The target is a ubiquitin-like domain-containing protein from the core chlorophytes, a group of green algae, and the chain used here may be only one domain of it. Ubiquitin-like domains share a compact fold in which a helix packs against a β-sheet.

The target chain reads: MYIRCKRKKVTVFLQVEPTDTVLEVKAKLQGLLNQDPSALQLQKDGVVLEDARKLADLKVENDDVVAMCYKQEDGGFEPVEIAEFAEAGGGAAADQAPEPMQR

The binder, a minibinder of 84 residues, began as: SNRRARLFIARLRGNWFVLLELIDIRPLTIVEVETEGEAYQVARNVLNYLAGYSYIEVRVLKSERESERKIREFKRRREEIARQ

Modelled complex:
């Protein structure tokens, strides 16, 4: 199973298991992003995913988007912000098929 | 350590990719970022995290055609693993 961990213009396509805890997912992201799990918050559909919960119990499924939020200096977490990658020349509406996610 | 990894840095259609294969434990990781600097920082983070590995291959893919083939290969293999 994989999930799409997204923050701003970053996407991590991360291999996970339904039995992984949120904390274990954060540990996988730590090796990629150099963010301590305590400085990383994960959300699905606006709901904060608690460290001790398993992905299956949170109904996280294959290909789901999971937002990543970094801890700010004031101790709070930044709000969810997920952006599309801009093509060169910008401006044009981008309501089109994404880069092929399969093949 | 007997652990082995391959890491590819690729550019396709203005975006940058870091493709990580942990050969002995089979996870594939794809990281898509906006800039070259972000891609190299992710690669540096990975190399520091894997410093105990006995073999790490790092390759910067030179053309968009080569990049597209490797990214497509990784996405296909990810889907196959996800179905297990």
């Amino acid at each position: 199973m994989y999930i799409r961990c997204k923050r701003k213009k970053v996407t991590v396509f991360l291999q996970v298991e339904p039995t992984d805890t949120v904390l274990e997912v954060k540990a996988k992201l730590q090796g990629l992003l150099n963010q301590d799990p305590s400085a990383l918050q994960l959300q699905k559909d606006g709901v904060v995913l608690e460290d001790a919960r398993k992905l299956a119990d949170l109904k996280v499924e294959n290909d789901d988007v999971v937002a990543m939020c970094y801890k700010q200096e004031d101790g709070g977490f930044e709000p969810v912000e997920i952006a599309e990658f801009a093509e060169a020349g910008g401006g044009a509406a981008a309501d089109q098929a994404p880069e092929p996610m399969q093949r | 350590s007997n652990r082995r990894a391959r890491l590819f840095i690729a550019r396709l259609r203005g975006n940058w990719f870091v493709l990580l294969e942990l050969i002995d434990i089979r996870p594939l990781t794809i990281v898509e970022v906006e800039t070259e600097g972000e891609a190299y920082q992710v690669a540096r983070n990975v190399l520091n995290y894997l410093a105990g590995y006995s073999y790490i291959e790092v390759r910067v893919l030179k053309s968009e055609r080569e990049s597209e083939r490797k990214i497509r290969e990784f996405k296909r293999r990810r889907e196959e693993i996800a179905r297990q």

The site on the target combines a strand edge with part of a helix. The strand runs from Val10 to Gln15, with Lys9 just before it and Tyr2 on a neighbouring strand. The helix contributes Lys28 and the stretch from Gln30 to Leu33. In the starting design, strand 3 of the binder lay along the target's strand, its Ile30 and Glu32 exchanging backbone hydrogen bonds with the target's Phe13 and Thr11. Binder helix 1 met the target's helix through Asn45 and Tyr49, while binder helix 2 covered Tyr2 with Arg78, Glu79 and Ala82. At the end of strand 3, the binder's Glu34 formed a salt bridge with the target's Lys9.

Every structure here was modelled, and every change in binding was computed rather than measured at the bench.

## Val46Ile

It would seem, from the prediction, that Val46Ile left affinity for the target lower, so the parent sequence was kept. Val46 sits on binder helix 1, where it only grazed the target's Gly31 and Leu32. The mutant gave no reliable interface from which to read new contacts. Isoleucine is merely a slightly larger apolar side chain, and the contacts do not explain the loss.

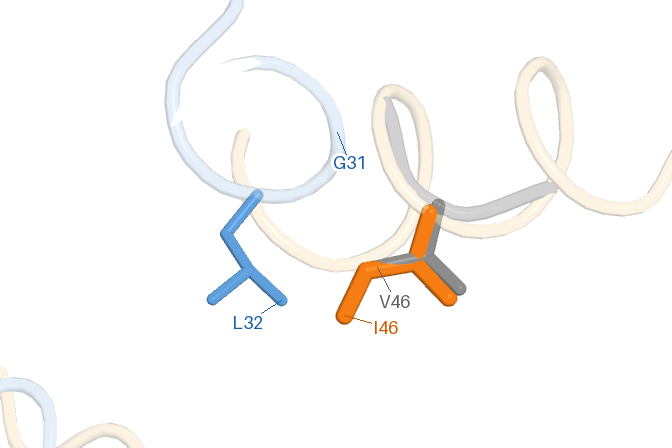
Val46Ile laid onto the earlier design's pose, with the old side chain in gray, the new one in orange and the target's Gly31 and Leu32 in blue. Throughout, dashed lines are the polar contacts of just the one model drawn; only those that persist from model to model count as bonds in the text.

## Ile81Arg

The predicted affinity of the Ile81Arg mutant was lower than that of the parent sequence, which stayed in place. Ile81, on binder helix 2, had slight contact with the target's Gln15. No dependable arrangement emerged for Arg81. A likely reason is that the replacement put a long, charged side chain where a compact, apolar one had been.

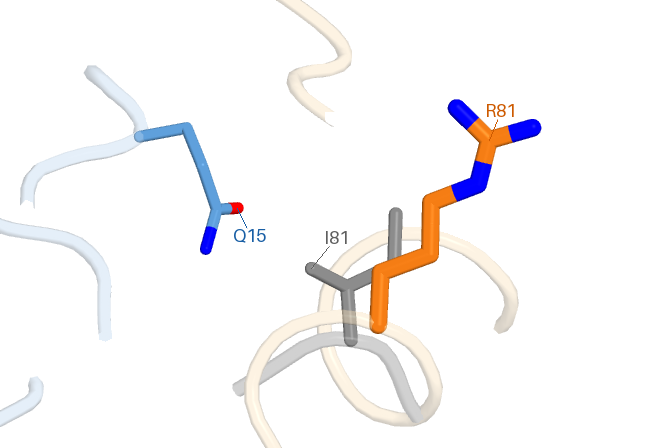
Ile81Arg laid onto the earlier design's pose, with the target's Gln15.

## Ala51Ser

Introduced into this binder, Ala51Ser was a predicted improvement for binding, and it was carried forward. Position 51 lies in a binder loop, and neither alanine nor serine held a lasting contact with the target. Serine adds a small polar hydroxyl, but the contacts give no reason for the gain.

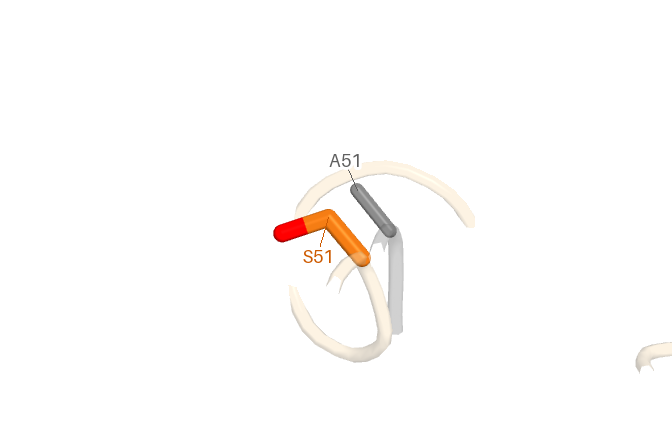
The Ala51Ser replacement, with no target residue close enough to be drawn.

## Val46Ile with Ile56Val

For the mutant carrying both Val46Ile and Ile56Val, the interface with the target was predicted to bind far worse, and the parent sequence remained. In that parent, Val46 on helix 1 shared a backbone hydrogen bond with the target's Gly31, while Ile56 on binder strand 4 had no steady contact. Neither new side chain could be placed with confidence. The pair alone cannot show which replacement did the harm.

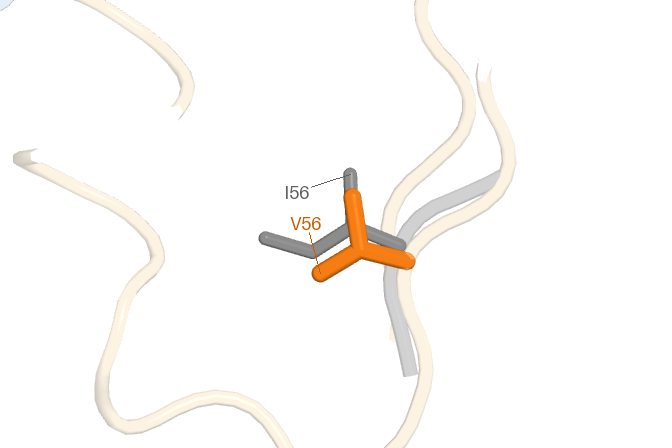
Ile56Val laid onto the earlier design's pose, with no target residue close enough to be drawn.

## Val46Ile alone

Given Val46Ile by itself, the binder was predicted to bind the target far worse, so the parent sequence again stood. This was the same parent as for the pair, and it shows that Val46Ile was enough for a large loss without Ile56Val. Val46 had its backbone hydrogen bond to the target's Gly31, but the mutant's interface was too uncertain to say whether that bond survived.

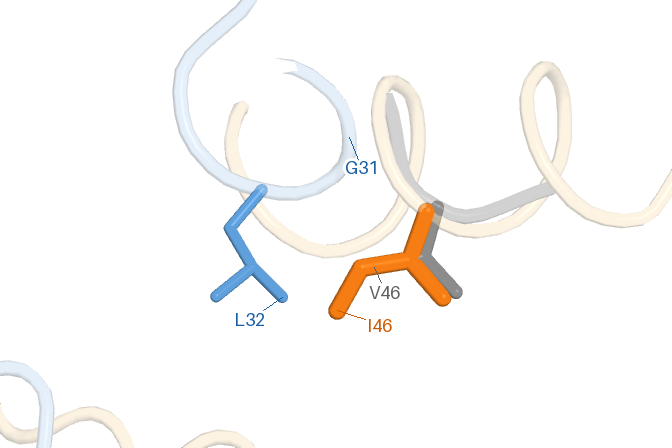
Val46Ile laid onto the earlier design's pose, with the target's Gly31 and Leu32.

## Asp24His

By prediction, Asp24His seemed to leave affinity for the target lower, and it was not kept. Residue 24 is in a binder loop and had no steady target contact as aspartate or as histidine. The differences appeared on helix 1, where Asn45 lost its contact with the target's Leu32 and Val46 its backbone hydrogen bond with Gly31. Those losses fit the poorer result, though how a loop replacement led to them is unclear.

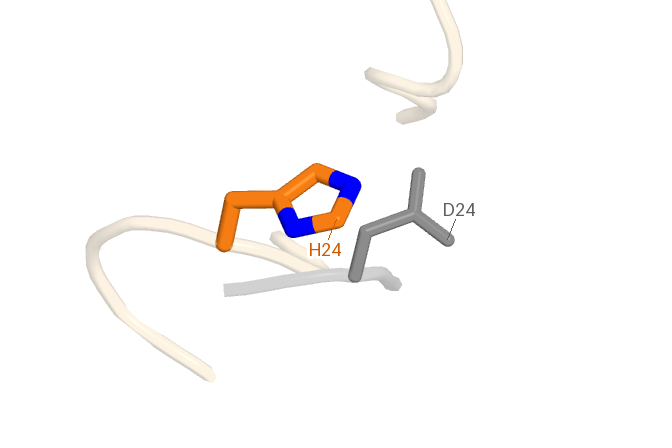
Asp24His, with the old binder laid onto the new pose and no target residue close enough to be drawn.

## Tyr49Trp

The Tyr49Trp mutant's affinity was estimated to be lower than that of the parent sequence, which was retained. Tyr49, on binder helix 1, rested against the target's Gln30 and Gly31. Trp49 kept Gly31 but lost Gln30, even as the binder's Asn15 gained contact with the target's Phe85. Tryptophan preserves the aromatic character but not tyrosine's hydroxyl, which may matter beside a polar glutamine.

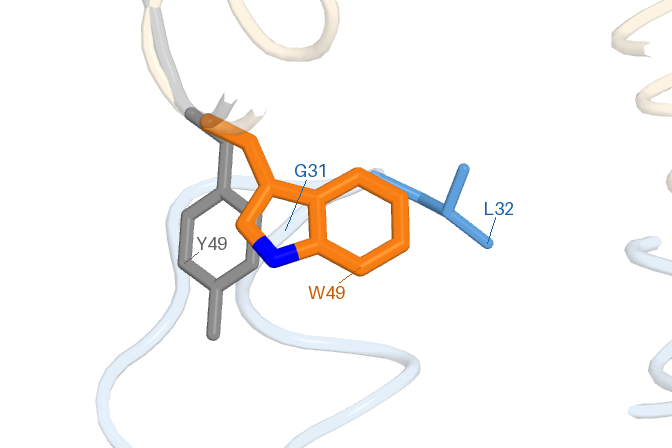
Tyr49Trp, with the old binder laid onto the new pose and the target's Gly31 and Leu32.

## Asn45Phe

Introduced into this binder, Asn45Phe was a neutral change for predicted binding, and the parent sequence was kept. On helix 1, the side chain of Asn45 made a hydrogen bond to the backbone of the target's Leu32 and also touched that residue. Phe45 did neither, and the binder settled in a different pose. The similar result therefore does not show that phenylalanine can do asparagine's job in the original arrangement.

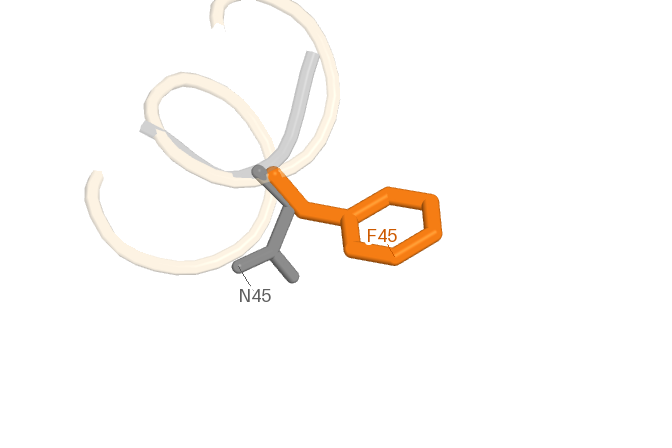
Asn45Phe, with the old binder laid onto the new pose and no target residue close enough to be drawn.

## Thr29Ile

For the Thr29Ile mutant, the interface with the target was predicted to bind worse, and the replacement was dropped. Thr29 lies on binder strand 3 and sat against the target's Leu32. Isoleucine is more apolar, which might have been expected to suit a leucine, yet its interface was not modelled with confidence. The contacts leave the loss unexplained.

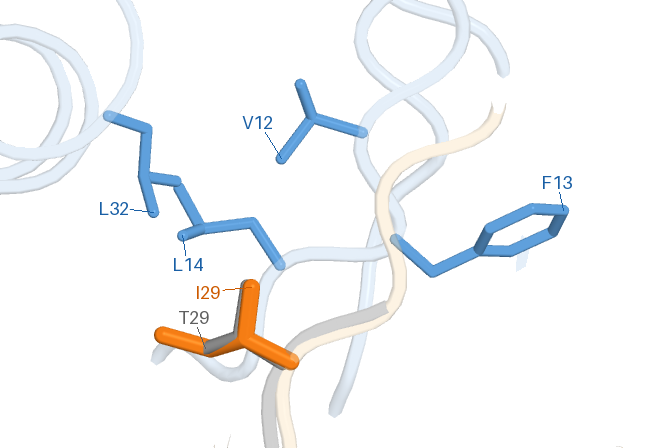
Thr29Ile laid onto the earlier design's pose, with the target's Val12, Phe13, Leu14 and Leu32.

## Lys75Arg

With Lys75Arg, the binder was predicted to bind the target worse, and the parent sequence stayed. Residue 75 is on binder helix 2, and neither lysine nor arginine kept a steady contact there. The positive charge was conserved, so charge offers no explanation, and nor do the contacts.

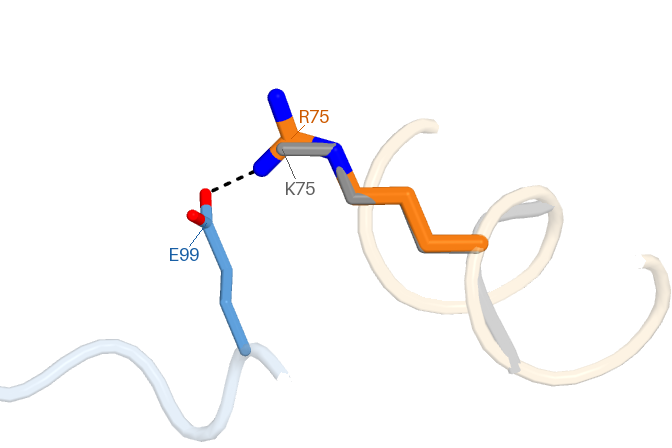
Lys75Arg, with the old binder laid onto the new pose and the target's Glu99.

## Tyr49Ala

It would seem that Tyr49Ala left predicted affinity for the target lower, and it was not adopted. The replacement removed the aromatic ring that had touched the target's Gln30 and Gly31 from helix 1. Ala49 made no steady contact, and the binder took up a different pose. Alanine is probably too small to replace what tyrosine offered.

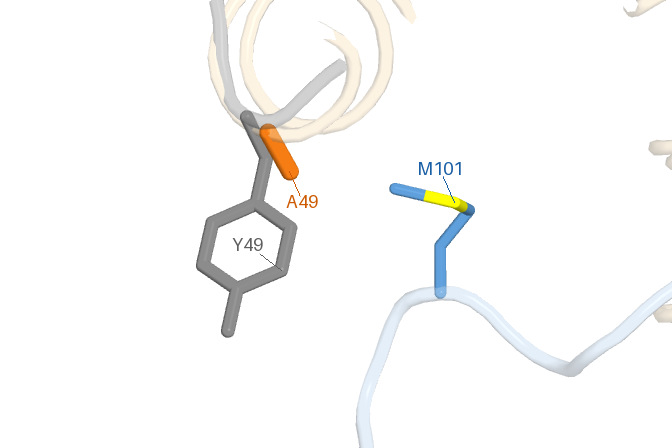
Tyr49Ala, with the old binder laid onto the new pose and the target's Met101.

## Arg69Glu

The Arg69Glu mutant's affinity was estimated to be close to that of the parent sequence, which was kept. Residue 69 is on binder helix 2 and had no steady target contact before or after. Reversing a charge here mattered little in the prediction, plausibly because the side chain does not take part in the interface.

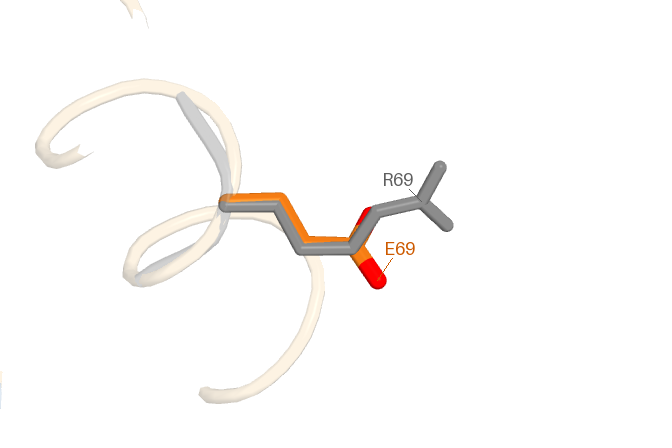
Arg69Glu, with the old binder laid onto the new pose and no target residue close enough to be drawn.

## Leu12Lys with Tyr49Thr

Introduced together, Leu12Lys and Tyr49Thr were a predicted setback for binding, and neither was kept. Position 12, on binder strand 1, lacked steady target contact with either side chain. Thr49 lost tyrosine's contacts with the target's Gln30 and Gly31, and the pose shifted. Losing the aromatic ring may have contributed, but the pair does not separate its effect from that of Lys12.

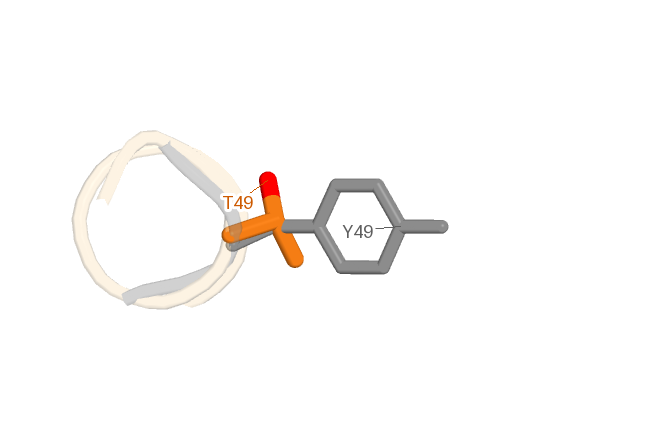
Tyr49Thr, with the old binder laid onto the new pose and no target residue close enough to be drawn.

## Arg78Lys

For the Arg78Lys mutant, the interface with the target was predicted to bind worse, so the parent sequence was retained. From helix 2, Arg78 lay against the target's Tyr2 and Phe13. The interface with Lys78 was not resolved confidently. Lysine keeps the positive charge but lacks arginine's flat end group, which can stack well on aromatic rings, and that may be the cost.

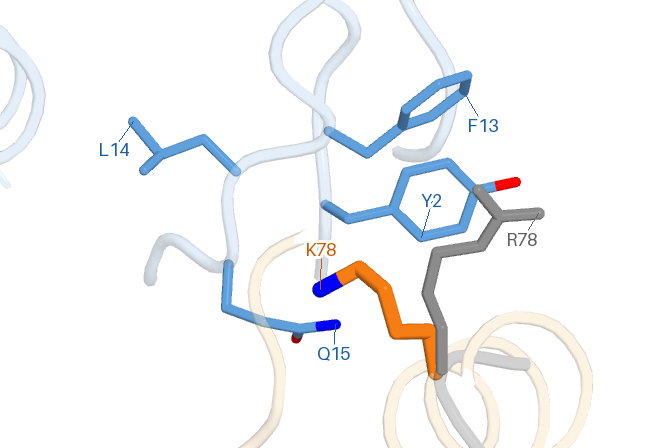
Arg78Lys laid onto the earlier design's pose, with the target's Tyr2, Phe13, Leu14 and Gln15.

## Glu38Ser

Given Glu38Ser, the binder was predicted to bind the target far worse, and the parent sequence stood. Glu38, on helix 1, had only a light contact with the target's Val10, and the mutant yielded no trustworthy interface. Serine is shorter and uncharged, but so faint a contact does not account for so large a drop.

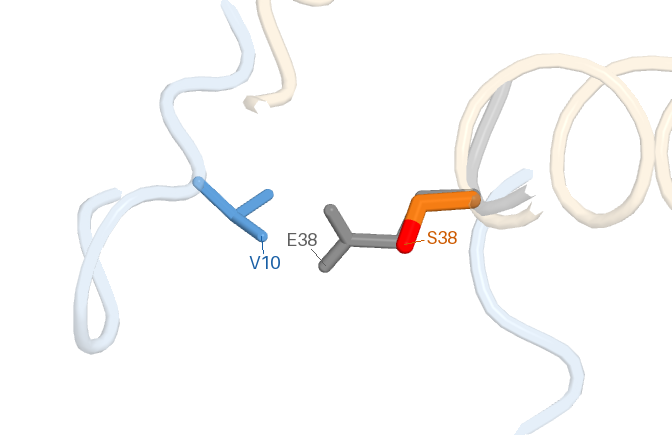
Glu38Ser laid onto the earlier design's pose, with the target's Val10.

## Pro27Glu with Val46Ile

It would seem that Pro27Glu and Val46Ile together left predicted affinity for the target far higher, and both were carried forward. On strand 3, Pro27 had touched the target's Gln15; Glu27 kept that contact and added a salt bridge with Lys28. On helix 1, Ile46 reached the target's Leu32, though the backbone hydrogen bond to Gly31 was no longer seen. Ile81 gained contact with Gln15, while Val31 lost its contact with Leu32.

The new pairing of opposite charges probably helped. Val46Ile alone had been predicted to be far worse in this same parent, so the gain depended on Pro27Glu being present. Pro27Glu was not tried alone, so its separate effect is unknown.

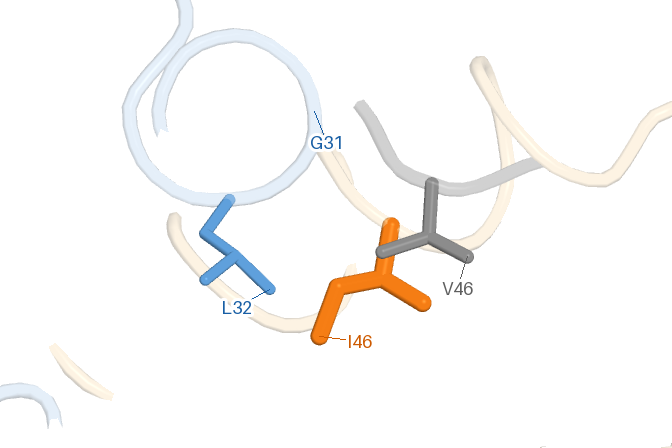
The Val46Ile replacement, with the target's Gly31 and Leu32.

## Glu34Asp

The Glu34Asp mutant's affinity was estimated to be far lower than that of the parent sequence, which now carried Glu27 and Ile46 and was kept. Residue 34 is in the loop after strand 3. Both glutamate and aspartate touched the target's Lys9 and formed a salt bridge with it. Aspartate has the same charge on a shorter side chain, so it may hold the lysine less favourably, though the contacts themselves do not show this.

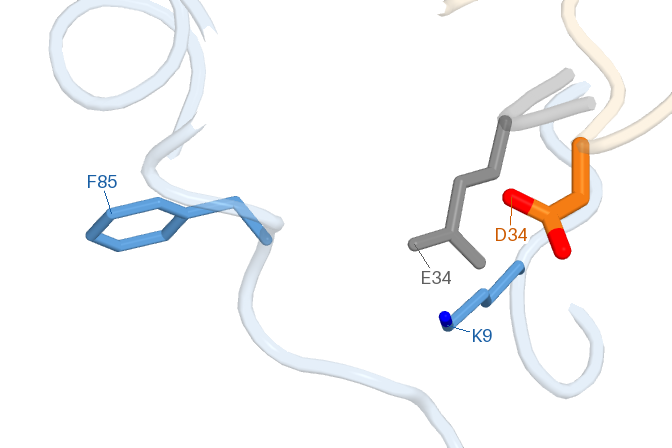
The Glu34Asp replacement, with the target's Lys9 and Phe85.

## Glu27Tyr with Glu34Arg

Introduced together, Glu27Tyr and Glu34Arg were a large predicted setback for binding, and the parent sequence stayed. Glu27 had paired with the target's Lys28, and Glu34 with its Lys9. Tyr27 and Arg34 made no steady contact, and the binder adopted another pose. Losing two negative charges that faced lysines is a likely reason, but the shares of the two replacements cannot be separated.

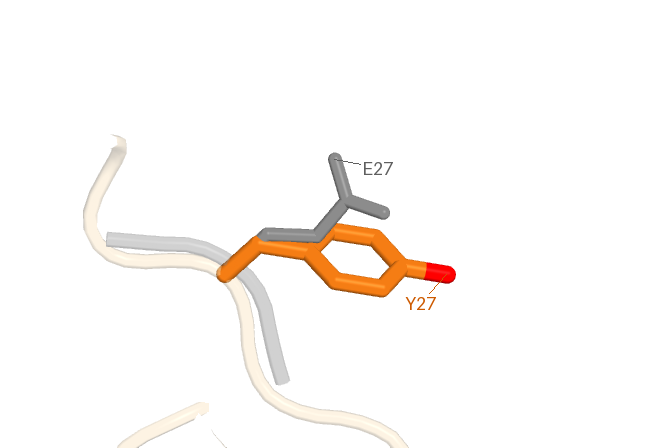
Glu27Tyr, with the old binder laid onto the new pose and no target residue close enough to be drawn.

## Arg78Leu

For the Arg78Leu mutant, the interface with the target was predicted to bind better, and the replacement was carried forward. Arg78 had covered the target's Tyr2 and Phe13 from helix 2. Leu78 kept Tyr2 and exchanged Phe13 for Gln15, while the neighbouring Glu79 lost its hydrogen bond to Tyr2. An uncharged, apolar side chain probably suits the face of Tyr2 well enough to outweigh that loss.

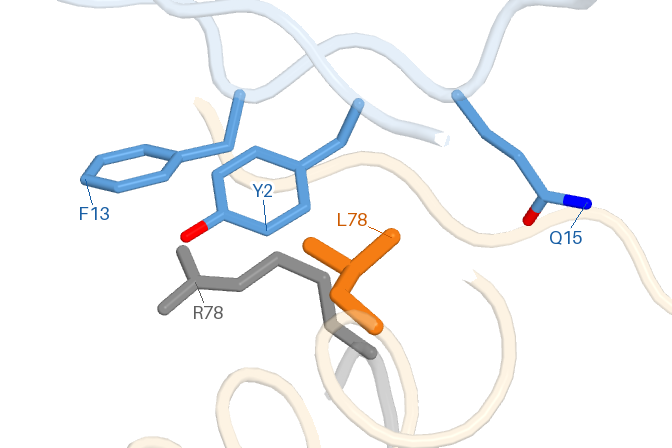
The Arg78Leu replacement, with the target's Tyr2, Phe13 and Gln15.

## The resulting design

This last mutant was the best overall, with predicted binding far better than that of the starting design. It carries Pro27Glu, Val46Ile, Ala51Ser and Arg78Leu.

The final binder reads: SNRRARLFIARLRGNWFVLLELIDIRELTIVEVETEGEAYQVARNILNYLSGYSYIEVRVLKSERESERKIREFKRRLEEIARQ

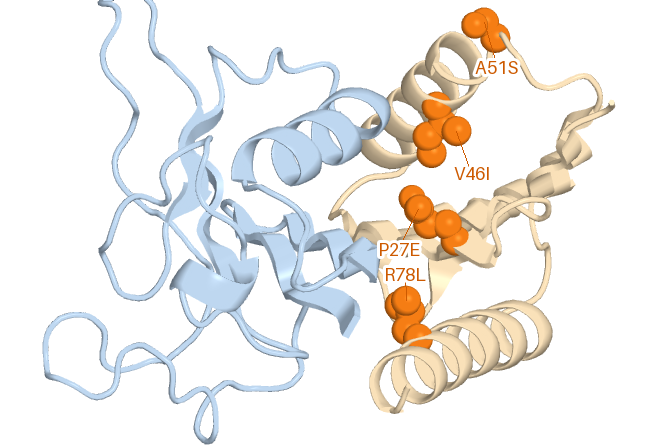
The whole final complex, with the target in pale blue, the binder in pale orange and the side chains that differ from the start as orange spheres.

## What this target wants from a binder

The predictions favor a binder strand laid along the target's Val10 to Gln15, held by backbone hydrogen bonds from Ile30 to Phe13 and from Glu32 to Thr11. Acidic side chains suit the lysines at its two ends: Glu27 faces Lys28, and Glu34 faces Lys9. At position 34, glutamate was favored even over aspartate. The case for Glu27 is less certain, because it was only ever changed alongside another residue.

Against the target's helix, the predictions favor tyrosine at 49, where tryptophan and alanine each did worse and threonine did worse alongside a second replacement. In the final model, Tyr49 also hydrogen-bonds to Gln30. Asn45 holds the backbone of Leu32, and threonine was preferred to isoleucine at 29. Isoleucine at 46 was favored only together with Glu27, so it should not be treated as a safe replacement by itself.

On helix 2, small or medium apolar side chains at 78, 81 and 82 cover Tyr2 and Gln15. Leucine improved on arginine at 78, where lysine had done worse than arginine, and arginine was unfavorable at 81. What the predictions advise against is losing the acidic partners of the lysines, trimming Tyr49 or placing a charge at 81. Positions with little or no contact also deserve care: Asp24, Glu38 and Lys75 were each better left alone, and serine at 51 helped, for reasons the contacts do not reveal.